Designing a minibinder against a Rhodovulum polyketide cyclase family protein

The target is a Rhodovulum protein, or possibly one domain of it, from the polyketide cyclase / dehydrase and lipid transport family. Its site combines strands and helices rich in aromatic residues and leucines with a few charged side chains.

Target sequence: MDRFVIDHAAPVRTVAHELIPASRERVWHTLTDFERWPAWNDTIRGVRQIGPLAHGSVLIWTDAHGLTLIAQIARLEPCACIGWIGQAGEVQAGYLLTLIEKGDATLASVEASVASGLARQLPGLTERALNAALRRGLAALGRESVRRSA

Starting binder, 87 residues: MKKVMFVFFPFASFYAEISEENEGDKKVIVFRLRFEDLGFTYKVYRDQLEKSLKDLKEKKEKEKDPDKKEIYQFQINVVKQLIKEEQ

Predicted starting complex, target first:
């Protein structure tokens, strides 16, 4: 399959950035410690990782409302980039995170694409909600990465 | 009828429900939308679909909040489909 993590034909695509005062390695380990996400990200009830941290492994995400996204890791470059593509009912989503070293800090970026019937009919609301959620998620990642660095 | 959209990492839930309910002998279409802590409810009576379509178009035209305009357009689209289905 030659499809990118981000579906450029999706009705909603957005990106968020955060400069995290922690090393890229610390941010990476916090980010990819998926089963610990509920401890620091209040929108996630659980994550189950099936397989190693590798292309093709499965992540089963349960949000705060009990709904499930089943995703596969579709891009992985240790400490630099991870992306996954997932589905929850008719909703298809792709998420791509990149980490760039900035001195002793890390510039973390997340790009997302969402396709669904509702995303097509409410694209502005969907984009704004998604972007706010991405910014909130990056902030939480940053706080946890800093906490783990202490 | 329910539609729920999920945004992954971090999750943001957009809840949208369209249901038909009874108020006495009248059937009413109820729109329920939720973004995190914000909710919106709007009713359209099934025997007044054409009138409701005109009212929704006027509300959309006058509305300055882009989020509310988008919600009105969504409701317009559903009412148009319901009118079509009754033909």
């Amino acid at each position: 399959m030659d499809r990118f993590v981000i579906d450029h034909a999706a009705p909603v695509r957005t990106v968020a950035h955060e400069l995290i005062p922690a090393s890229r390695e610390r941010v990476w380990h916090t980010l990819t410690d998926f089963e610990r996400w509920p401890a620091w990200n209040d929108t996630i009830r659980g994550v189950r990782q099936i397989g190693p941290l590798a292309h093709g492994s499965v992540l089963i995400w349960t949000d705060a409302h009990g709904l499930t996204l089943i995703a596969q890791i579709a891009r992985l470059e240790p400490c630099a980039c991870i992306g996954w593509i997932g589905q929850a009912g008719e909703v298809q989503a792709g998420y791509l995170l990149t980490l760039i070293e900035k001195g002793d800090a890390t510039l973390a970026s997340v790009e997302a694409s969402v396709a669904s019937g509702l995303a097509r009919q409410l694209p502005g609301l969907t984009e704004r909600a998604l972007n706010a959620a991405l910014r909130r998620g990056l902030a939480a990642l940053g706080r946890e990465s800093v906490r783990r660095s202490a | 009828m329910k539609k729920v959209m999920f945004v992954f990492f971090p999750f943001a839930s957009f809840y949208a429900e369209i249901s038909e309910e009874n108020e006495g002998d009248k059937k009413v279409i109820v729109f329920r939308l939720r973004f995190e802590d914000l909710g919106f409810t709007y009713k359209v009576y099934r025997d007044q679909l054409e009138k409701s379509l005109k009212d929704l178009k006027e509300k959309k035209e006058k509305e300055k909040d882009p989020d509310k305009k988008e919600i009105y357009q969504f409701q317009i689209n559903v009412v148009k489909q319901l009118i079509k289905e009754e033909q």

All structures and binding effects described here are computed, not measured. Each mutant is made from the running best, initially the starting binder, and compared with it. Only improvements are carried forward. Residues belong to the binder unless marked as the target's.

Mutant 1. Q: Could P10W/D67Q give the binder a tighter hold on the target? A: No, the predicted hold stays similar. Loop residue P10 only grazes the target, whereas tryptophan nestles among target W37, W84, Y95, L97 and L134. Two losses may offset this: the salt bridge from D67 to target R128 and the hydrogen bond from S13 to target D63.

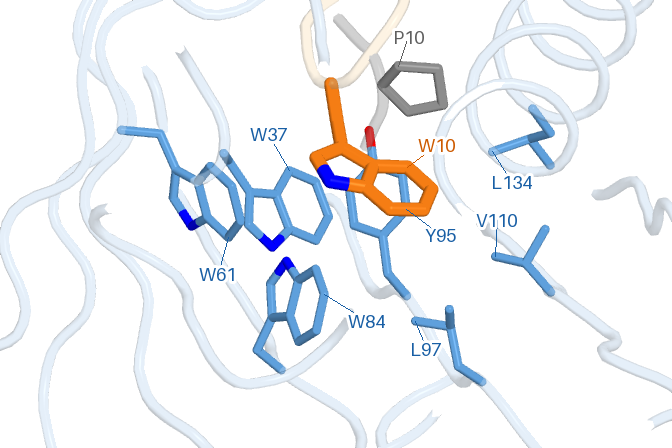
P10W near target W37, W84 and Y95, with the old side chain gray, the new one orange and target residues blue. The close-ups each come from a single predicted structure, whose polar contacts are dashed; the text counts only contacts that most of the models share.

Mutant 2. Q: Does A12L/E70M represent an improvement in binding? A: No, a predicted regression, with no reliable placement of the binder. A12, on strand 2, makes little contact, but E70, on helix 2, hydrogen-bonds to the backbone of target G124 and L125. Methionine cannot match those bonds, a plausible cause, although the bulkier L12 may contribute.

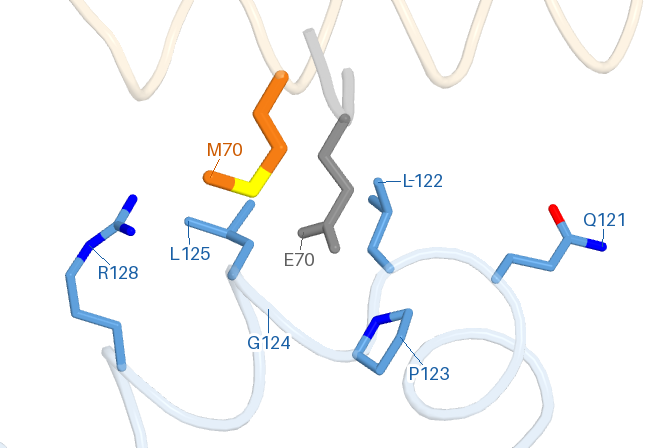
E70M beside target L122, G124 and L125.

Mutant 3. Q: What is the expected effect of F6M/F74L? A: It is expected to diminish binding. F6, on strand 1, rests against target L67, while F74, on helix 2, covers target L118, Q121 and L122. The mutant's binding geometry is uncertain. Leucine may cover that patch less well, but the two replacements are not separated.

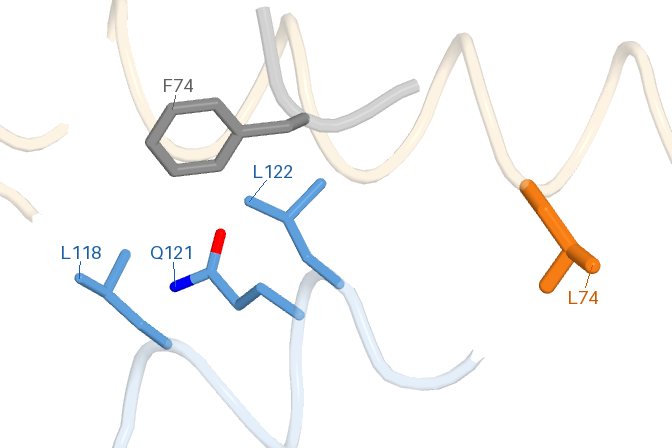
F74L laid onto the earlier pose, near target L118, Q121 and L122.

Mutant 4. Q: Could S13A tighten the hold? A: No, the modelled hold is much the same. This strand 2 position trades its hydrogen bond to target D63 for simple packing. The binder shifts: V4 and F6 reach target L118, F6 also meets target V91, and F8 leaves target L69. The hydrogen bond appears dispensable.

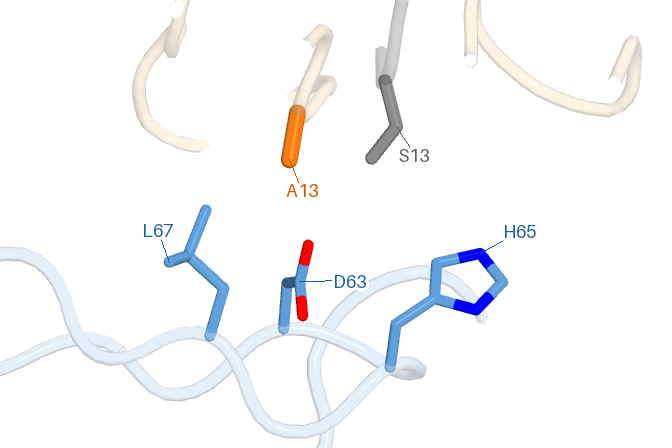
S13A beside target D63, H65 and L67.

Mutant 5. Q: Is F6V/F11H an improvement? A: No, predicted binding is neither better nor worse. V6 keeps the contact with target L67 and adds target V91. In the loop, F11 merely brushes the target, while histidine meets target W37 and Y95 and makes a backbone hydrogen bond to target T43. The contacts do not explain the lack of gain.

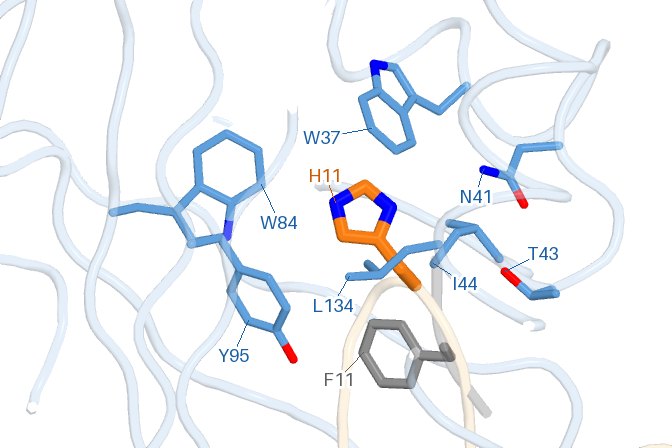
F11H near target W37, T43 and Y95.

Mutant 6. Q: How is F6L/F9E expected to affect binding? A: It is expected to have little effect. Strand 1 gives up aromatic contacts with target L67 and W37, and both new side chains touch only lightly. New packing by F14 against target T126 and D67 against target R128 may compensate.

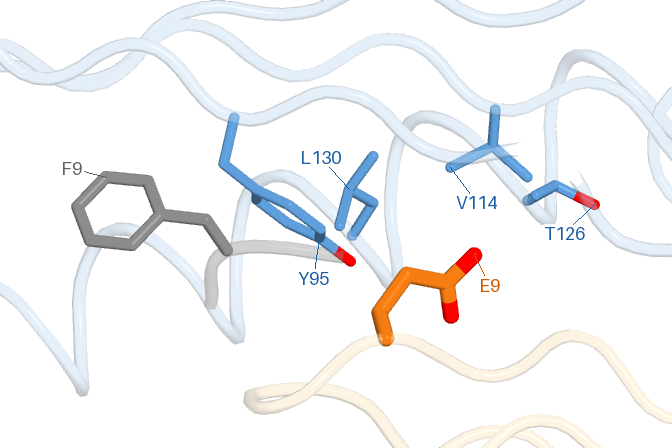
F9E near target Y95, V114 and L130, with the old binder laid onto the new pose.

Mutant 7. Q: Could F8A/D67N give a firmer hold? A: No, the computed hold stays similar. On strand 1, A8 loses F8's contact with target L69 and its backbone hydrogen bond to target Y95. N67 stays against target L125 and hydrogen-bonds to target R128 in place of the salt bridge. P10 and R34 now reach target W61 and H65, respectively, perhaps balancing the losses.

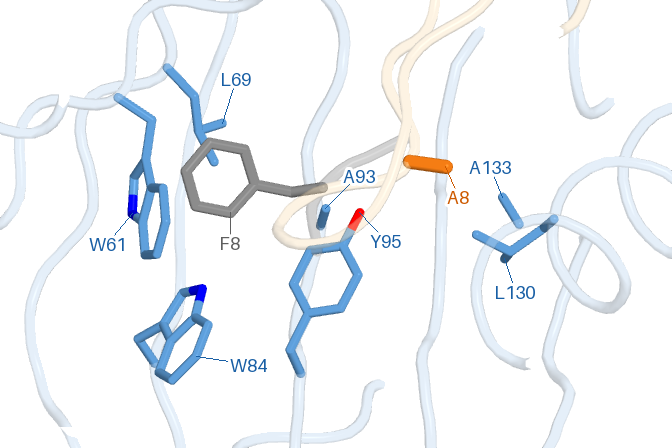
F8A near target W61, L69 and Y95.

Mutant 8. Q: Does F35L improve binding? A: No, the prediction is a regression, with no trustworthy bound arrangement. F35, on strand 3, lies against target L125 and A129. Leucine is also hydrophobic, so this lone replacement suggests that the helical surface needs the ring's size or flat shape.

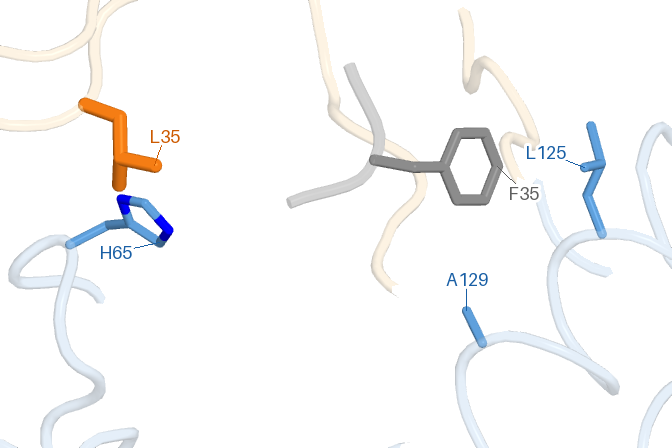
F35L laid onto the earlier pose, near target H65, L125 and A129.

Mutant 9. Q: What should be expected from F6Y/F11R? A: Essentially no change in predicted binding. Y6 meets target L67 as phenylalanine does. R11 presses closer than F11 to target T43 and R136, but repulsion between the two arginines may cancel any benefit.

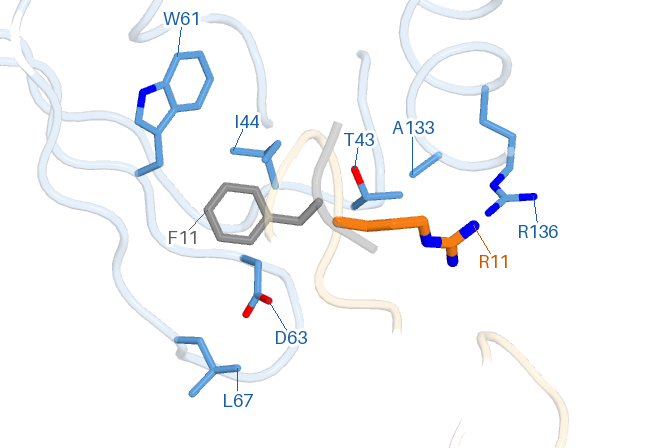
F11R near target T43, A133 and R136.

Mutant 10. Q: Could F8S/F9G strengthen the hold? A: No, the predicted hold is similar. Removing both rings costs contacts with target L69 and W37, though S8 retains the backbone hydrogen bond to target Y95. The loop may make up the difference, as P10 reaches target W61 and W84 and F11 reaches target G137.

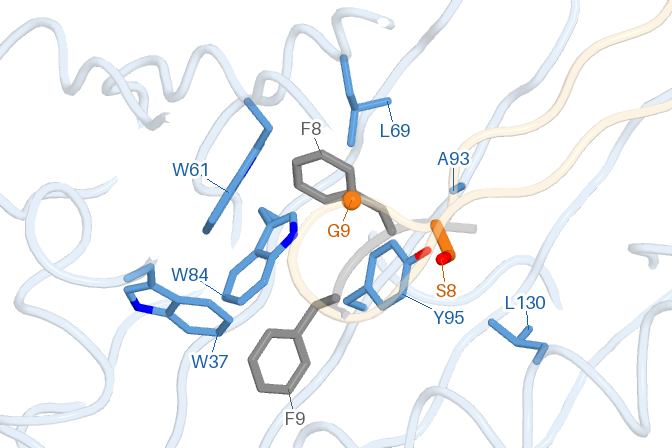
F8S/F9G near target W37, L69 and Y95.

Mutant 11. Q: Does M5T represent an improvement? A: No, modelled binding is about level. On strand 1, M5 touches target A119, whereas threonine meets target L118 and hydrogen-bonds to target E90. Such a bond competes with water, which may limit its value.

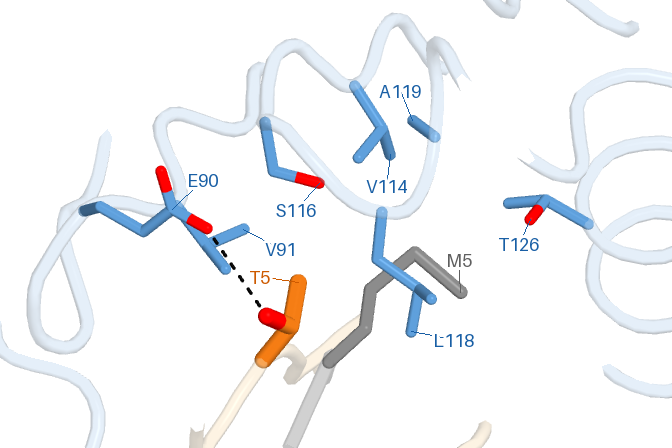
M5T near target E90, L118 and A119.

Mutant 12. Q: What is the expected effect of D67T/E70W? A: Binding is expected to weaken, and the binder cannot be placed with confidence. Helix 2 loses the carboxylates that engage target R128 and the backbone of target G124 and L125. Other mutants tolerate an uncharged position 67, so E70W is the likelier cause, though it is not isolated.

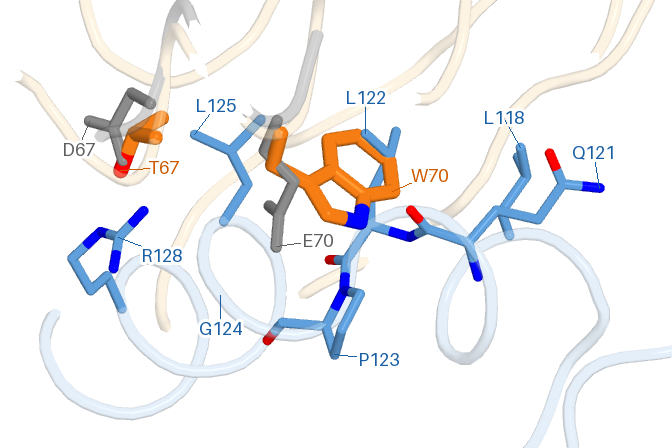
D67T/E70W laid onto the earlier pose, near target G124, L125 and R128.

Mutant 13. Q: Could E70I give a tighter hold? A: No, a looser hold is predicted, with no dependable bound structure. Isoleucine's side chain cannot accept hydrogen bonds from the backbone of target G124 and L125. This replacement isolates position 70 and, with the methionine and tryptophan mutants, suggests that hydrophobic bulk cannot substitute for those bonds.

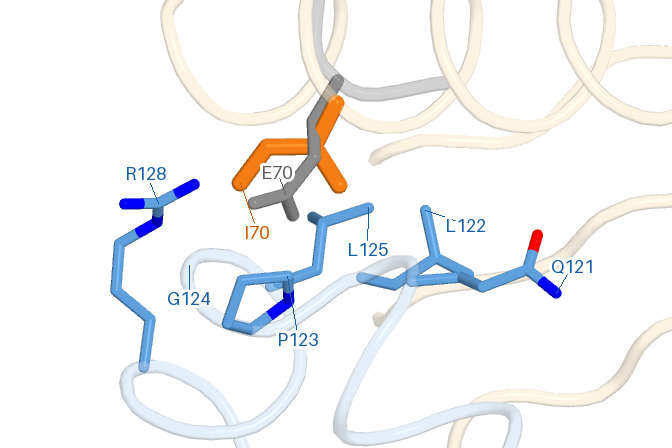
E70I laid onto the earlier pose, near target P123, G124 and L125.

Mutant 14. Q: Is F8V/F74I an improvement? A: No, it is a computed regression, and its new contacts are uncertain. The rings removed lie against target L69 (F8) and target L118, Q121 and L122 (F74). Mutants with alanine or serine at position 8 stay level, while both lacking F74 fare worse, which points toward F74I.

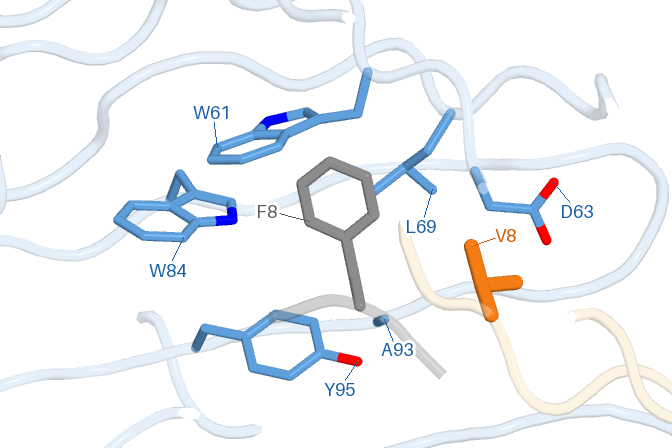
F8V laid onto the earlier pose, near target L69, W84 and Y95.

Mutant 15. Q: How is F6R expected to affect binding? A: It is expected to enhance binding, and it becomes the running best. R6 preserves the contact with target L67 and adds a backbone hydrogen bond to target S116. P10 and F11 gain target W61 and G137, respectively, while A16 leaves target L118. The new bond, unseen with valine, leucine or tyrosine here, may explain the gain.

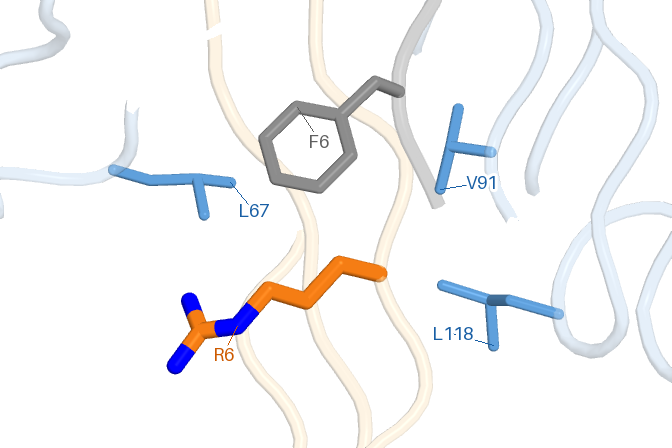
F6R near target L67, V91 and L118, with the old binder laid onto the new pose.

Mutant 16. Q: Could F9G/D67N, added to F6R, tighten the hold? A: Yes, the predicted hold is far tighter, making this the running best. F9, which lies against target Y95, V114 and L130 in the F6R design, gives way to a glycine with little contact. P10's backbone hydrogen bond moves from target T43 to target N41, and F11 trades target A133 for target Y95. N67 again hydrogen-bonds to target R128 in place of the salt bridge. Glycine may let the loop settle better, but neither replacement is isolated. Each also appears in a level mutant lacking both R6 and F8, so context probably matters.

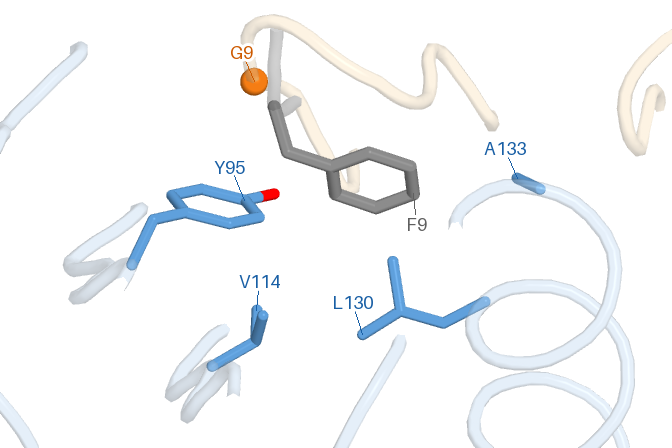
F9G near target Y95, V114 and L130.

Mutant 17. Q: Does adding F8L/E86Q improve on the running best? A: Yes, an improvement is predicted, and both replacements are kept. F8 touches target L67, T68, L69 and A88, while the smaller leucine keeps only target L67. R34 gains packing and a hydrogen bond with target H65, perhaps through a small adjustment in fit. Position 86, on helix 2, has no lasting target contact either way, but its lost charge could still contribute.

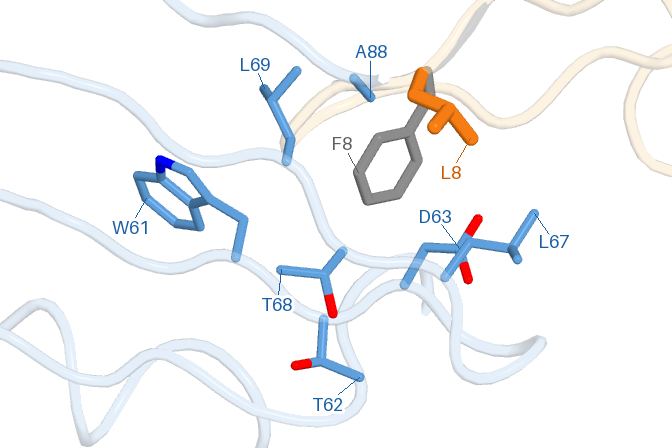
F8L near target L67, T68, L69 and A88.

The best design overall carries F6R/F8L/F9G/D67N/E86Q. It is predicted to bind far better than the start, and its interface is modelled with confidence.

Final binder: MKKVMRVLGPFASFYAEISEENEGDKKVIVFRLRFEDLGFTYKVYRDQLEKSLKDLKEKKEKEKDPNKKEIYQFQINVVKQLIKEQQ

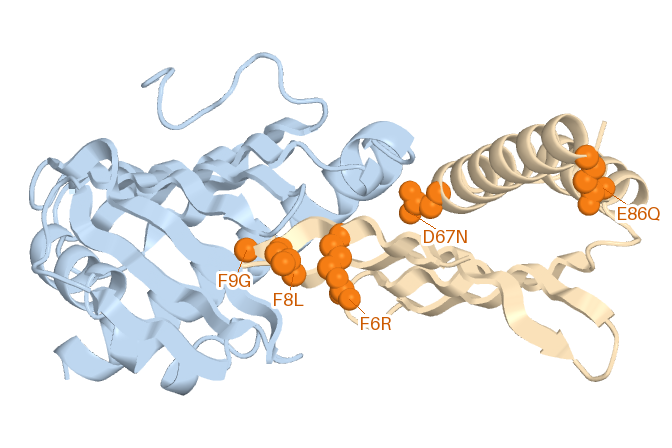
The final complex, with the target pale blue, the binder pale orange and side chains that differ from the start as orange spheres.

Along the target's mostly helical stretch from L118 to A129, the predictions favor phenylalanine at binder positions 35 and 74, and glutamate at 70 to engage the backbone of target G124 and L125. They argue against hydrophobic residues at 70, leucine at 35 and, less certainly, leucine or isoleucine at 74. Position 67 can meet target R128 with a neutral polar side chain.

On strand 1, the predictions favor arginine at 6, with leucine at 8 and glycine at 9 in this combination. P10 and F11 then sit against target W37 and Y95 and their hydrophobic neighbors. Polar support comes from S13, R34 and E36, which meet target D63, H65 and R136, respectively. Added contacts alone are a poor guide: mutants carrying P10W or F11H make new ones without predicted benefit, while the largest predicted gain accompanies the removal of a ring.